Interviewer: The starting design is an antibody Fv against CutA, a bacterial divalent-cation tolerance protein.

The target: MALLVYMTAASADEAESIAGDLVENRLAACVNIMAPIRSVYSWKGELCRSEEIPFIAKTDDDRFEALAARVRALHSYETPCIVALPVARGDADFLAWITESTHPEE

The starting design: VH: EVQLVQSGAEVKKPGASVKVSCKASGYTSDDDFIHWVRQAPGQGLEWIGGIHEEYNVPIYRRKFQGRVTMTADTSTSTVYMELSSLRSEDTAVYYCARDEKRYFAYWGQGTLVTVSS VL: DVQVTQSPSSLSASVGDRVTITCRSSQSFDDPRARKKLSWYLHKPGKAPQLLIYEVDKLASGVPDRFSGSGSGTDFTLTISSLQPEDFATYYCMQQLGMPYTFGQGTKVEIK

Backbone model:
Amino acid sequence: MALLVYMTAASADEAESIAGDLVENRLAACVNIMAPIRSVYSWKGELCRSEEIPFIAKTDDDRFEALAARVRALHSYETPCIVALPVARGDADFLAWITESTHPEE
Amino acid sequence: EVQLVQSGAEVKKPGASVKVSCKASGYTSDDDFIHWVRQAPGQGLEWIGGIHEEYNVPIYRRKFQGRVTMTADTSTSTVYMELSSLRSEDTAVYYCARDEKRYFAYWGQGTLVTVSS
Amino acid sequence: DVQVTQSPSSLSASVGDRVTITCRSSQSFDDPRARKKLSWYLHKPGKAPQLLIYEVDKLASGVPDRFSGSGSGTDFTLTISSLQPEDFATYYCMQQLGMPYTFGQGTKVEIK
Repeated sequence: MALLVYMTAASADEAESIAGDLVENRLAACVNIMAPIRSVYSWKGELCRSEEIPFIAKTDDDRFEALAARVRALHSYETPCIVALPVARGDADFLAWITESTHPEE
Repeated sequence: EVQLVQSGAEVKKPGASVKVSCKASGYTSDDDFIHWVRQAPGQGLEWIGGIHEEYNVPIYRRKFQGRVTMTADTSTSTVYMELSSLRSEDTAVYYCARDEKRYFAYWGQGTLVTVSS
Repeated sequence: DVQVTQSPSSLSASVGDRVTITCRSSQSFDDPRARKKLSWYLHKPGKAPQLLIYEVDKLASGVPDRFSGSGSGTDFTLTISSLQPEDFATYYCMQQLGMPYTFGQGTKVEIK
């Protein structure tokens, strides 16, 4: 089963560094890095507002825990956003490519 | 209490590989990376990489990418670091350290690796 | 990669002196969501490194209170308020904001 893993980063440089690492290590087939967003959140009792860069990894379900562990290691945030959305349906060739790209050949 | 016990000293020729082990005991925790740090003679401390024991996910410093392999055996609580294509500059004391929520309170005793022709 | 640079590279001091070592990071630690993970280590020849300070300013277990850490943003300081004979060693800061982790180049504290 394919997943879209939604993540955010403090900067485009951080998002690009994590994205490249995930693809190079076959933990994601690809990663989309999106335009900046405004985030509103509570942190240690204070209302905060920041700019973040969302990015989405495309991977297989059995890769999620390894992907999440690696993102936590690379990420500057104490508690980074790493959430998976299951792909209910997709183009067969594209879904096959995700599996091929995130598993050893054979 | 945590103890990290490393394998013994190694002498290798240039071009060879070395595999150093680090066995953890005394404490079990979800704080999950074991890291490797070295000090060459006359040099400072240098972080080589770390490996997440449960998910077996290594992260290496770019300088070592392609020459280092870290693996974990959770059944024996042992982590291994293998460094290939050894050069004389790889002569160093190699330490493992346990990541305690992003600081190293527990270190192995060190393993001297000597690379000489 | 986040880099850290120490100053000075070495210093000479006498027992009882106040010693200050600085560490500058290439990336700021001020973001509210960022980990505040900068550590200081002591290293003597033939021994494993020893944690002194974690999370910028927290004293590690068993470390005397003459050691203290401070700093924010990109600039961090280790202070030894009254140097003791056992404090002659090499000191390292380490950024652990995110992997790859990096050490400073070290500061050797020598007896004057």

How does the antibody sit?

Designer: All the structures and outcomes here are computed predictions, plausible but untested by measurement. Numbering runs sequentially along each chain, not by an antibody scheme.

The heavy chain lies along a target helix, with its F33, Y55, V57 and I59 against target E65, A69, R70, A73 and L74. Heavy-chain R102, in CDR-H3, hydrogen-bonds to the backbone near that helix's end. The light chain covers the following loop, target H75 to E78, and reaches the neighboring strands, where light-chain R33 forms a salt bridge with target E52.

Interviewer: Taking that as the reference, our best design so far, what happens with heavy-chain Y55N and light-chain L97Q?

Designer: The tyrosine, in CDR-H2, rests against target E65 and A69, and the leucine, in CDR-L3, against target S76. The calculation disfavors this trial. The variant has no reliable placement on the target. Both substitutions trade nonpolar surface for an amide, which may cost packing, but either could be responsible.

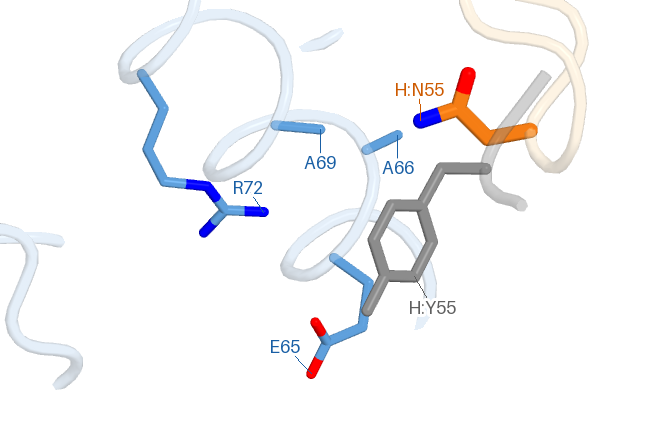
Heavy-chain Y55N beside target E65, A66 and A69, with the old side chain gray, the new one orange and target residues blue. These views use one predicted model apiece and draw its polar contacts as dashes; the text follows the consensus of the predictions, so the two can differ.

Interviewer: And heavy-chain Y55L with light-chain G98V?

Designer: The same tyrosine goes, along with a CDR-L3 glycine that grazes target A73, L74 and H75. The calculation has no real preference, so the reference stays. The leucine only brushes the helix, while the valine settles against target S76, so a small loss and a small gain may cancel.

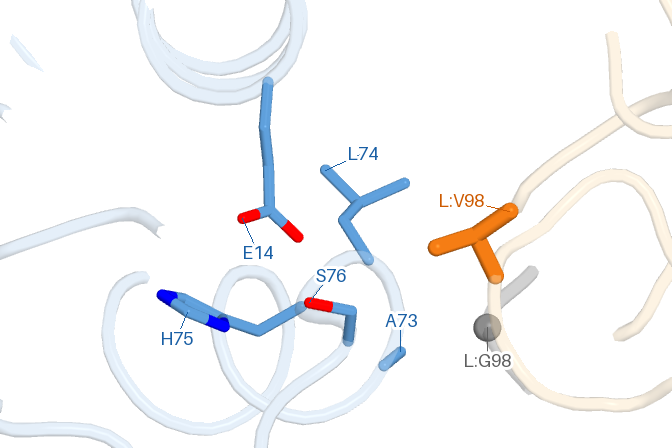
Light-chain G98V near target A73, L74, H75 and S76.

Interviewer: What about heavy-chain Y55R and R102L?

Designer: These replace the tyrosine on the helix and the arginine that bonds to the backbone of target R72 and A73. The pair is disfavored, and its position on the target becomes uncertain. Leucine's side chain cannot donate those hydrogen bonds, a plausible cause, though the other substitution may contribute.

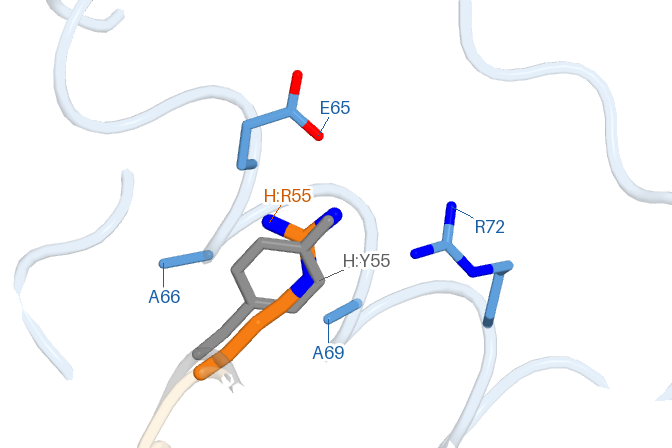
Heavy-chain Y55R laid onto the earlier design's pose, near target E65, A69 and R72.

Interviewer: How do heavy-chain R102M and light-chain L97Y fare?

Designer: The arginine holds the helix end, and the leucine touches target S76. This trial is disfavored by the calculation too, with no dependable complex to inspect. Methionine offers length without charge, and tyrosine may be too bulky, but their effects cannot be separated.

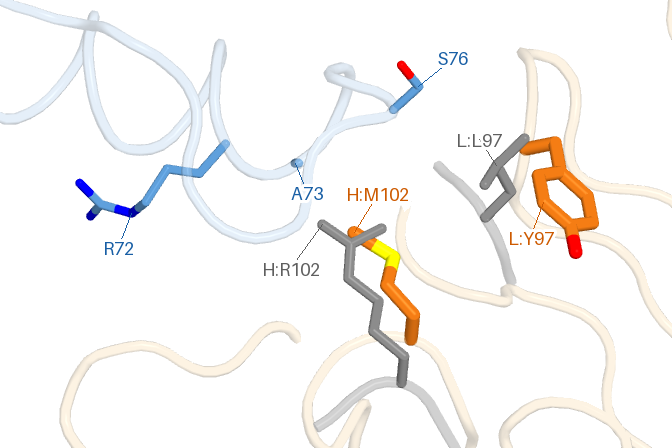
Heavy-chain R102M and light-chain L97Y with target R72, A73 and S76.

Interviewer: Suppose heavy-chain R102I comes with light-chain R33M.

Designer: Then the helix-end arginine goes together with a CDR-L1 arginine that pairs with target E52, hydrogen-bonds to target Y41 and Y77, and meets target E78 backbone to backbone. The result is disfavored. No convincing arrangement emerges, probably because nonpolar side chains cannot replace those polar interactions.

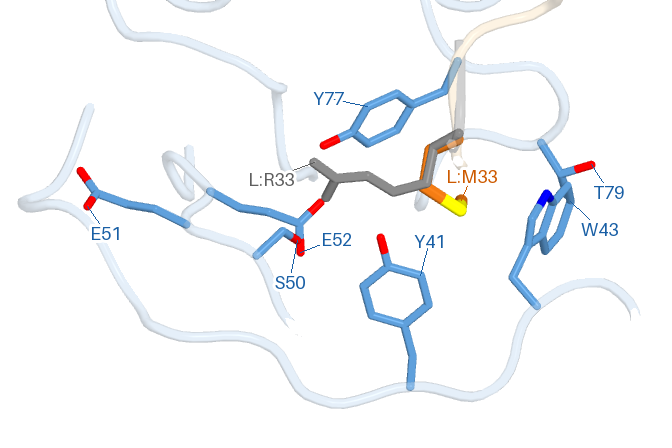
Light-chain R33M among target Y41, E52 and Y77.

Interviewer: And heavy-chain R102M with light-chain Q27N?

Designer: Unlike the arginine with its bonds to the helix, the CDR-L1 glutamine only skims target S76. Again the calculation disfavors the pair and cannot place it reliably. Suspicion falls on losing the arginine, though this trial does not isolate it.

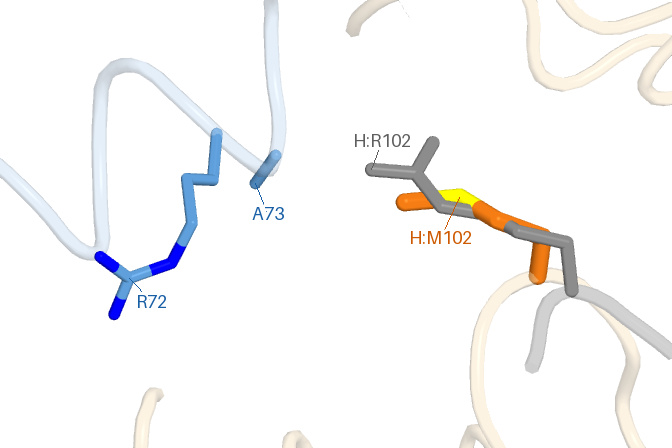
Heavy-chain R102M beside target R72 and A73.

Interviewer: What does heavy-chain Y55H do alone?

Designer: It changes the ring lying against target E65 and A69. The variant comes out level with the reference and is not kept. Histidine contacts target E65 and A66 and hydrogen-bonds to the former's backbone, so tyrosine itself seems dispensable.

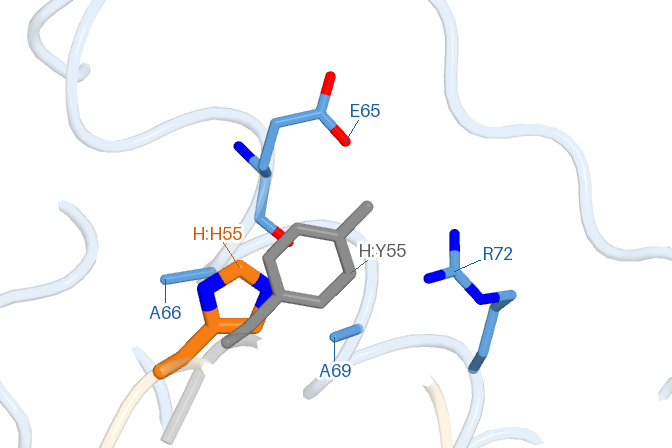
Heavy-chain Y55H near target E65, A66 and A69.

Interviewer: And light-chain R35S?

Designer: This CDR-L1 arginine bonds to the backbone of target R72, H75 and Y77 and lies against target Y77 and E78, while its own backbone bonds to that of target S76. The calculation is indifferent, and the reference stands. Serine keeps the backbone link and the touch on target E78. Meanwhile heavy-chain V57 gains contacts with target N25 and R70, and light-chain M99 with target L74, which may compensate.

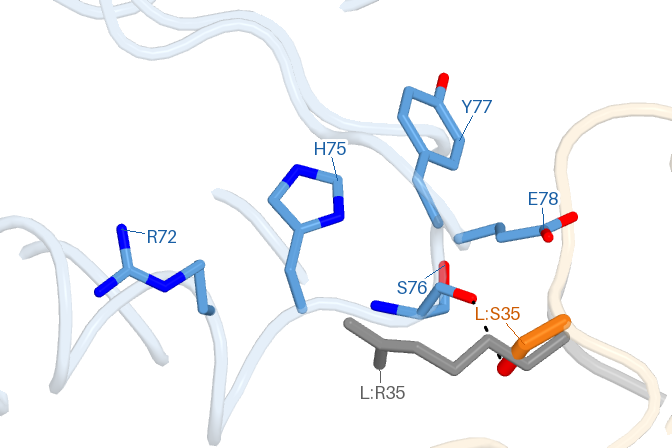
Light-chain R35S with target R72 and H75 through E78.

Interviewer: What comes of light-chain P32M and A34Q?

Designer: In CDR-L1, the proline's backbone bonds to target W43, and the alanine grazes target S76 and Y77. The pair is neither favored nor disfavored, and is dropped. Methionine keeps the bond and leans on target W43 and E46, glutamine bonds to target S76, and heavy-chain D31 gains a salt bridge with target R72. Extra contacts evidently need not improve a prediction.

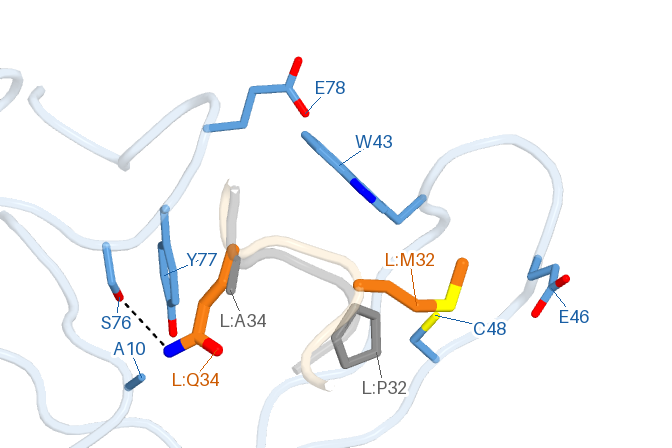
Light-chain P32M and A34Q near target W43, E46, S76 and Y77.

Interviewer: How about heavy-chain P58I with light-chain L97I?

Designer: The CDR-H2 proline bonds through its backbone to target R70, and the leucine touches target S76. The calculation strongly favors this pair, which becomes the reference. Both isoleucines keep those contacts, and heavy-chain I59 loses its touch on target R70, so contacts do not explain the gain. Loop shape might, with neither substitution creditable alone.

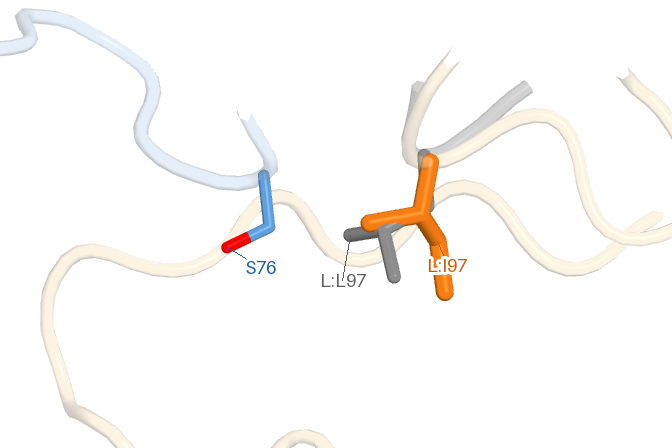
Light-chain L97I beside target S76.

Interviewer: From that reference, what does light-chain R35K do?

Designer: It replaces the arginine bonding to the backbone of target R72, H75 and Y77. The substitution is strongly disfavored. Lysine keeps the charge and most contacts but loses the bond to target Y77. Arginine's broad, forked tip may matter in this reference, although serine's tolerance in the starting design suggests the need depends on context.

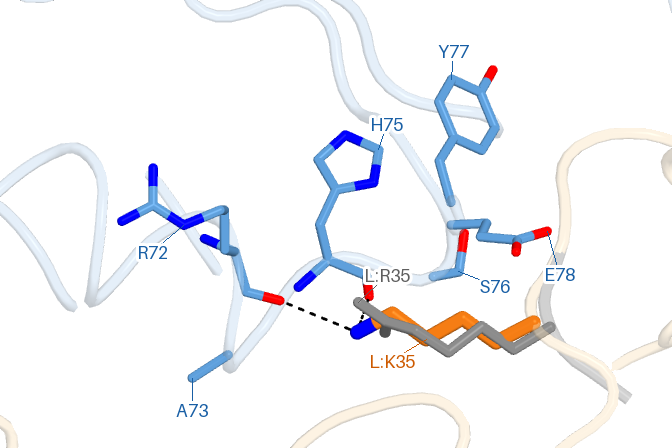
Light-chain R35K near target R72, H75, S76 and Y77.

Interviewer: And heavy-chain R102M by itself?

Designer: That isolates the arginine bonded to target R72 and A73. It is heavily disfavored by the calculation, leaving no trustworthy placement. Backbone carbonyls at a helix's C-terminal end welcome hydrogen-bond donors and positive charge. Methionine, leucine and isoleucine side chains offer neither, which fits every trial at this position.

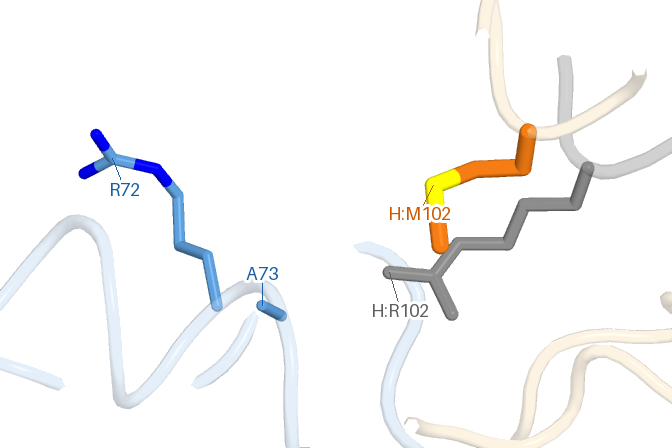
Heavy-chain R102M with target R72 and A73.

Interviewer: What about heavy-chain V57E and light-chain D31Y?

Designer: The CDR-H2 valine sits against target A69 and R70, and the CDR-L1 aspartate against target Y77. The calculation strongly disfavors the combination and finds no clear arrangement. Either a charge in a packing position or a bulky ring in the loop could be disruptive.

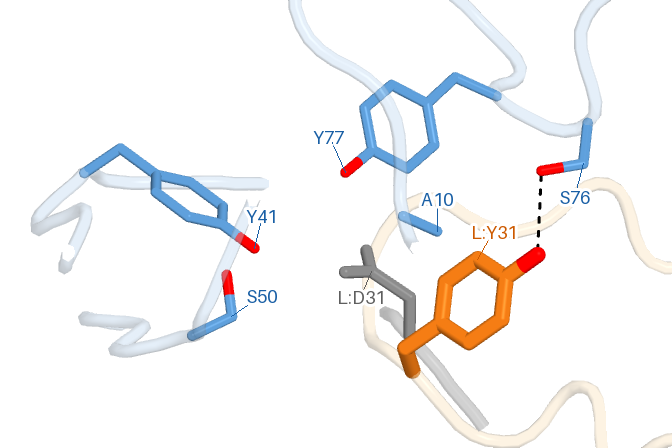
Light-chain D31Y near target A10, Y41 and Y77.

Interviewer: And heavy-chain I58Y with light-chain D31W?

Designer: The isoleucine's backbone bonds to target R70, and that same aspartate touches target Y77. This is also disfavored by a wide margin. Tyrosine keeps the backbone bond, but tryptophan contacts target A10 instead. Light-chain P32 loses its bond to target W43, and light-chain R33 its bond to target Y41. The large ring may displace CDR-L1, though it is not tested alone.

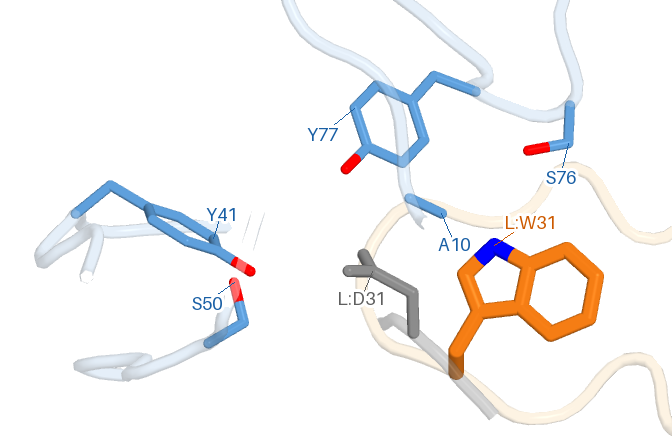
Light-chain D31W near target A10, Y41 and Y77.

Interviewer: How do light-chain F29L and R35Y compare?

Designer: The CDR-L1 phenylalanine makes no lasting target contact, whereas the arginine ties into the backbone of target R72, H75 and Y77. Together they are strongly disfavored. Tyrosine still lies against target Y77 and E78 but lacks those side-chain bonds, and heavy-chain R102 shifts a bond from target A73 to H75. The lost bonds may matter, as may altered support inside the loop.

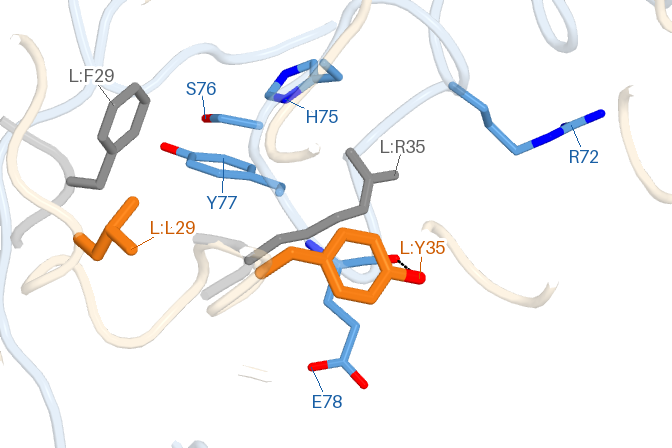
Light-chain R35Y and F29L with target R72 and H75 through E78.

Interviewer: What if light-chain A34R accompanies light-chain R35G?

Designer: That effectively moves the same arginine back one place, to where alanine skims target S76 and Y77. The calculation disfavors the move. The new arginine bonds to target S76, while glycine merely grazes target E78. A nearby charge apparently does not replace the original backbone bonds, and glycine may loosen the loop.

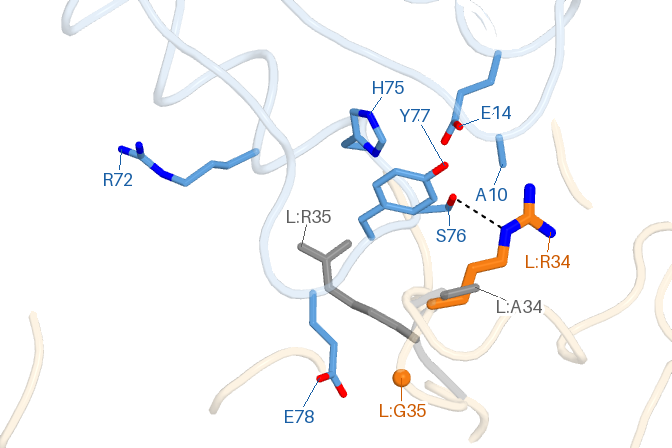
Light-chain R35G and A34R near target R72, S76, Y77 and E78.

Interviewer: And heavy-chain H52L?

Designer: This CDR-H2 histidine has no persistent contact with the target. The substitution is favored by the calculation and joins the reference. Leucine has none either, but heavy-chain Y55 now reaches target A66, and heavy-chain I59 target L74. The benefit is probably indirect, through how the loop sits.

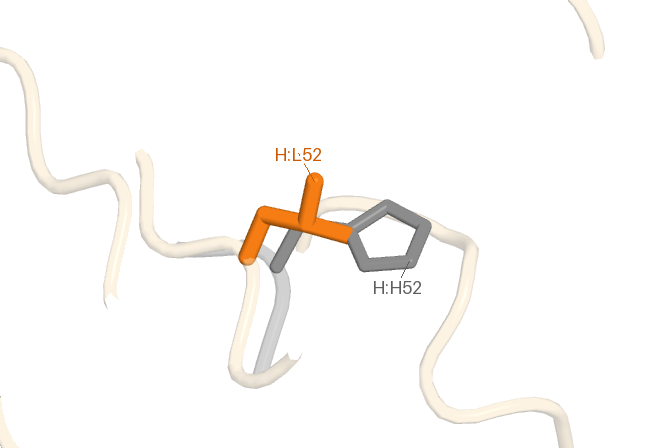
Heavy-chain H52L, with no target residue near enough to draw.

Interviewer: What happens with light-chain A34V and G98K?

Designer: The alanine brushes target S76 and Y77, and the glycine target A73, L74 and H75. The calculation favors this pair, and both are carried forward. Valine's contact remains slight, while lysine lies along target L74, H75 and S76 and forms a salt bridge with target E14. Heavy-chain R102 loses its bond to target A73. Lysine's reach and charge offer the likelier explanation, but valine may share the credit.

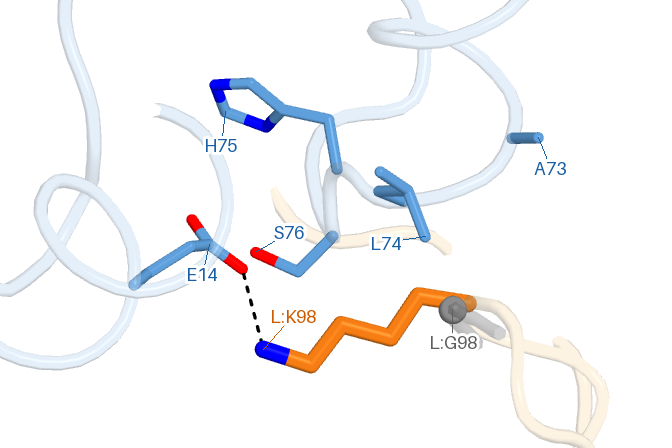
Light-chain G98K with target E14, L74, H75 and S76.

Interviewer: Which design is best overall?

Designer: The one carrying heavy-chain H52L and P58I with light-chain A34V, L97I and G98K. It is strongly favored over the start, and its interface is predicted with confidence.

Its sequence: VH: EVQLVQSGAEVKKPGASVKVSCKASGYTSDDDFIHWVRQAPGQGLEWIGGILEEYNVIIYRRKFQGRVTMTADTSTSTVYMELSSLRSEDTAVYYCARDEKRYFAYWGQGTLVTVSS VL: DVQVTQSPSSLSASVGDRVTITCRSSQSFDDPRVRKKLSWYLHKPGKAPQLLIYEVDKLASGVPDRFSGSGSGTDFTLTISSLQPEDFATYYCMQQIKMPYTFGQGTKVEIK

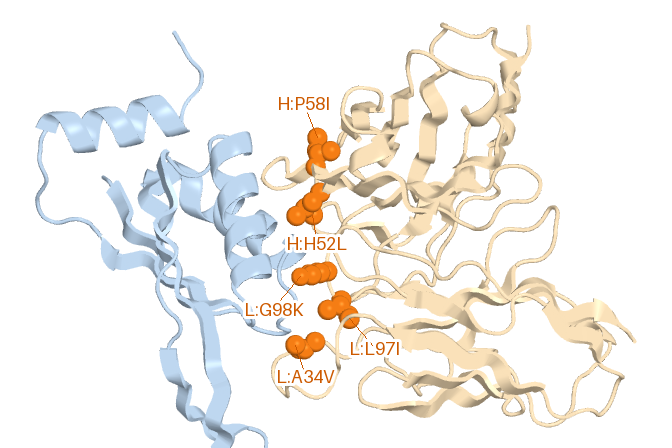
The whole final complex, with the target pale blue, the binder pale orange and side chains that differ from the start as orange spheres.

Interviewer: So what does this target want from a binder?

Designer: The predictions favor hydrogen bonds to the exposed backbone where the target helix ends and its loop begins. Arginines at heavy-chain 102 and light-chain 35 supply them, supported by backbone pairing between light-chain M99 and target A73. On the flanks, the favored design sets long, positive side chains against acids: light-chain R33 with target E52, and light-chain K98 with target E14.

Along the helix, it uses largely nonpolar contacts from heavy-chain F33, Y55, V57 and I59, with some latitude at 55 and leucine preferred nearby at 52. Isoleucines at heavy-chain 58 and light-chain 97 are favored as a pair.

The predictions argue against nonpolar replacements for heavy-chain R102, and against assuming lysine can stand in for light-chain R35. Large rings at light-chain 31, an acid at heavy-chain 57, and glutamine or tyrosine at light-chain 97 also look risky, although that evidence comes only from paired substitutions.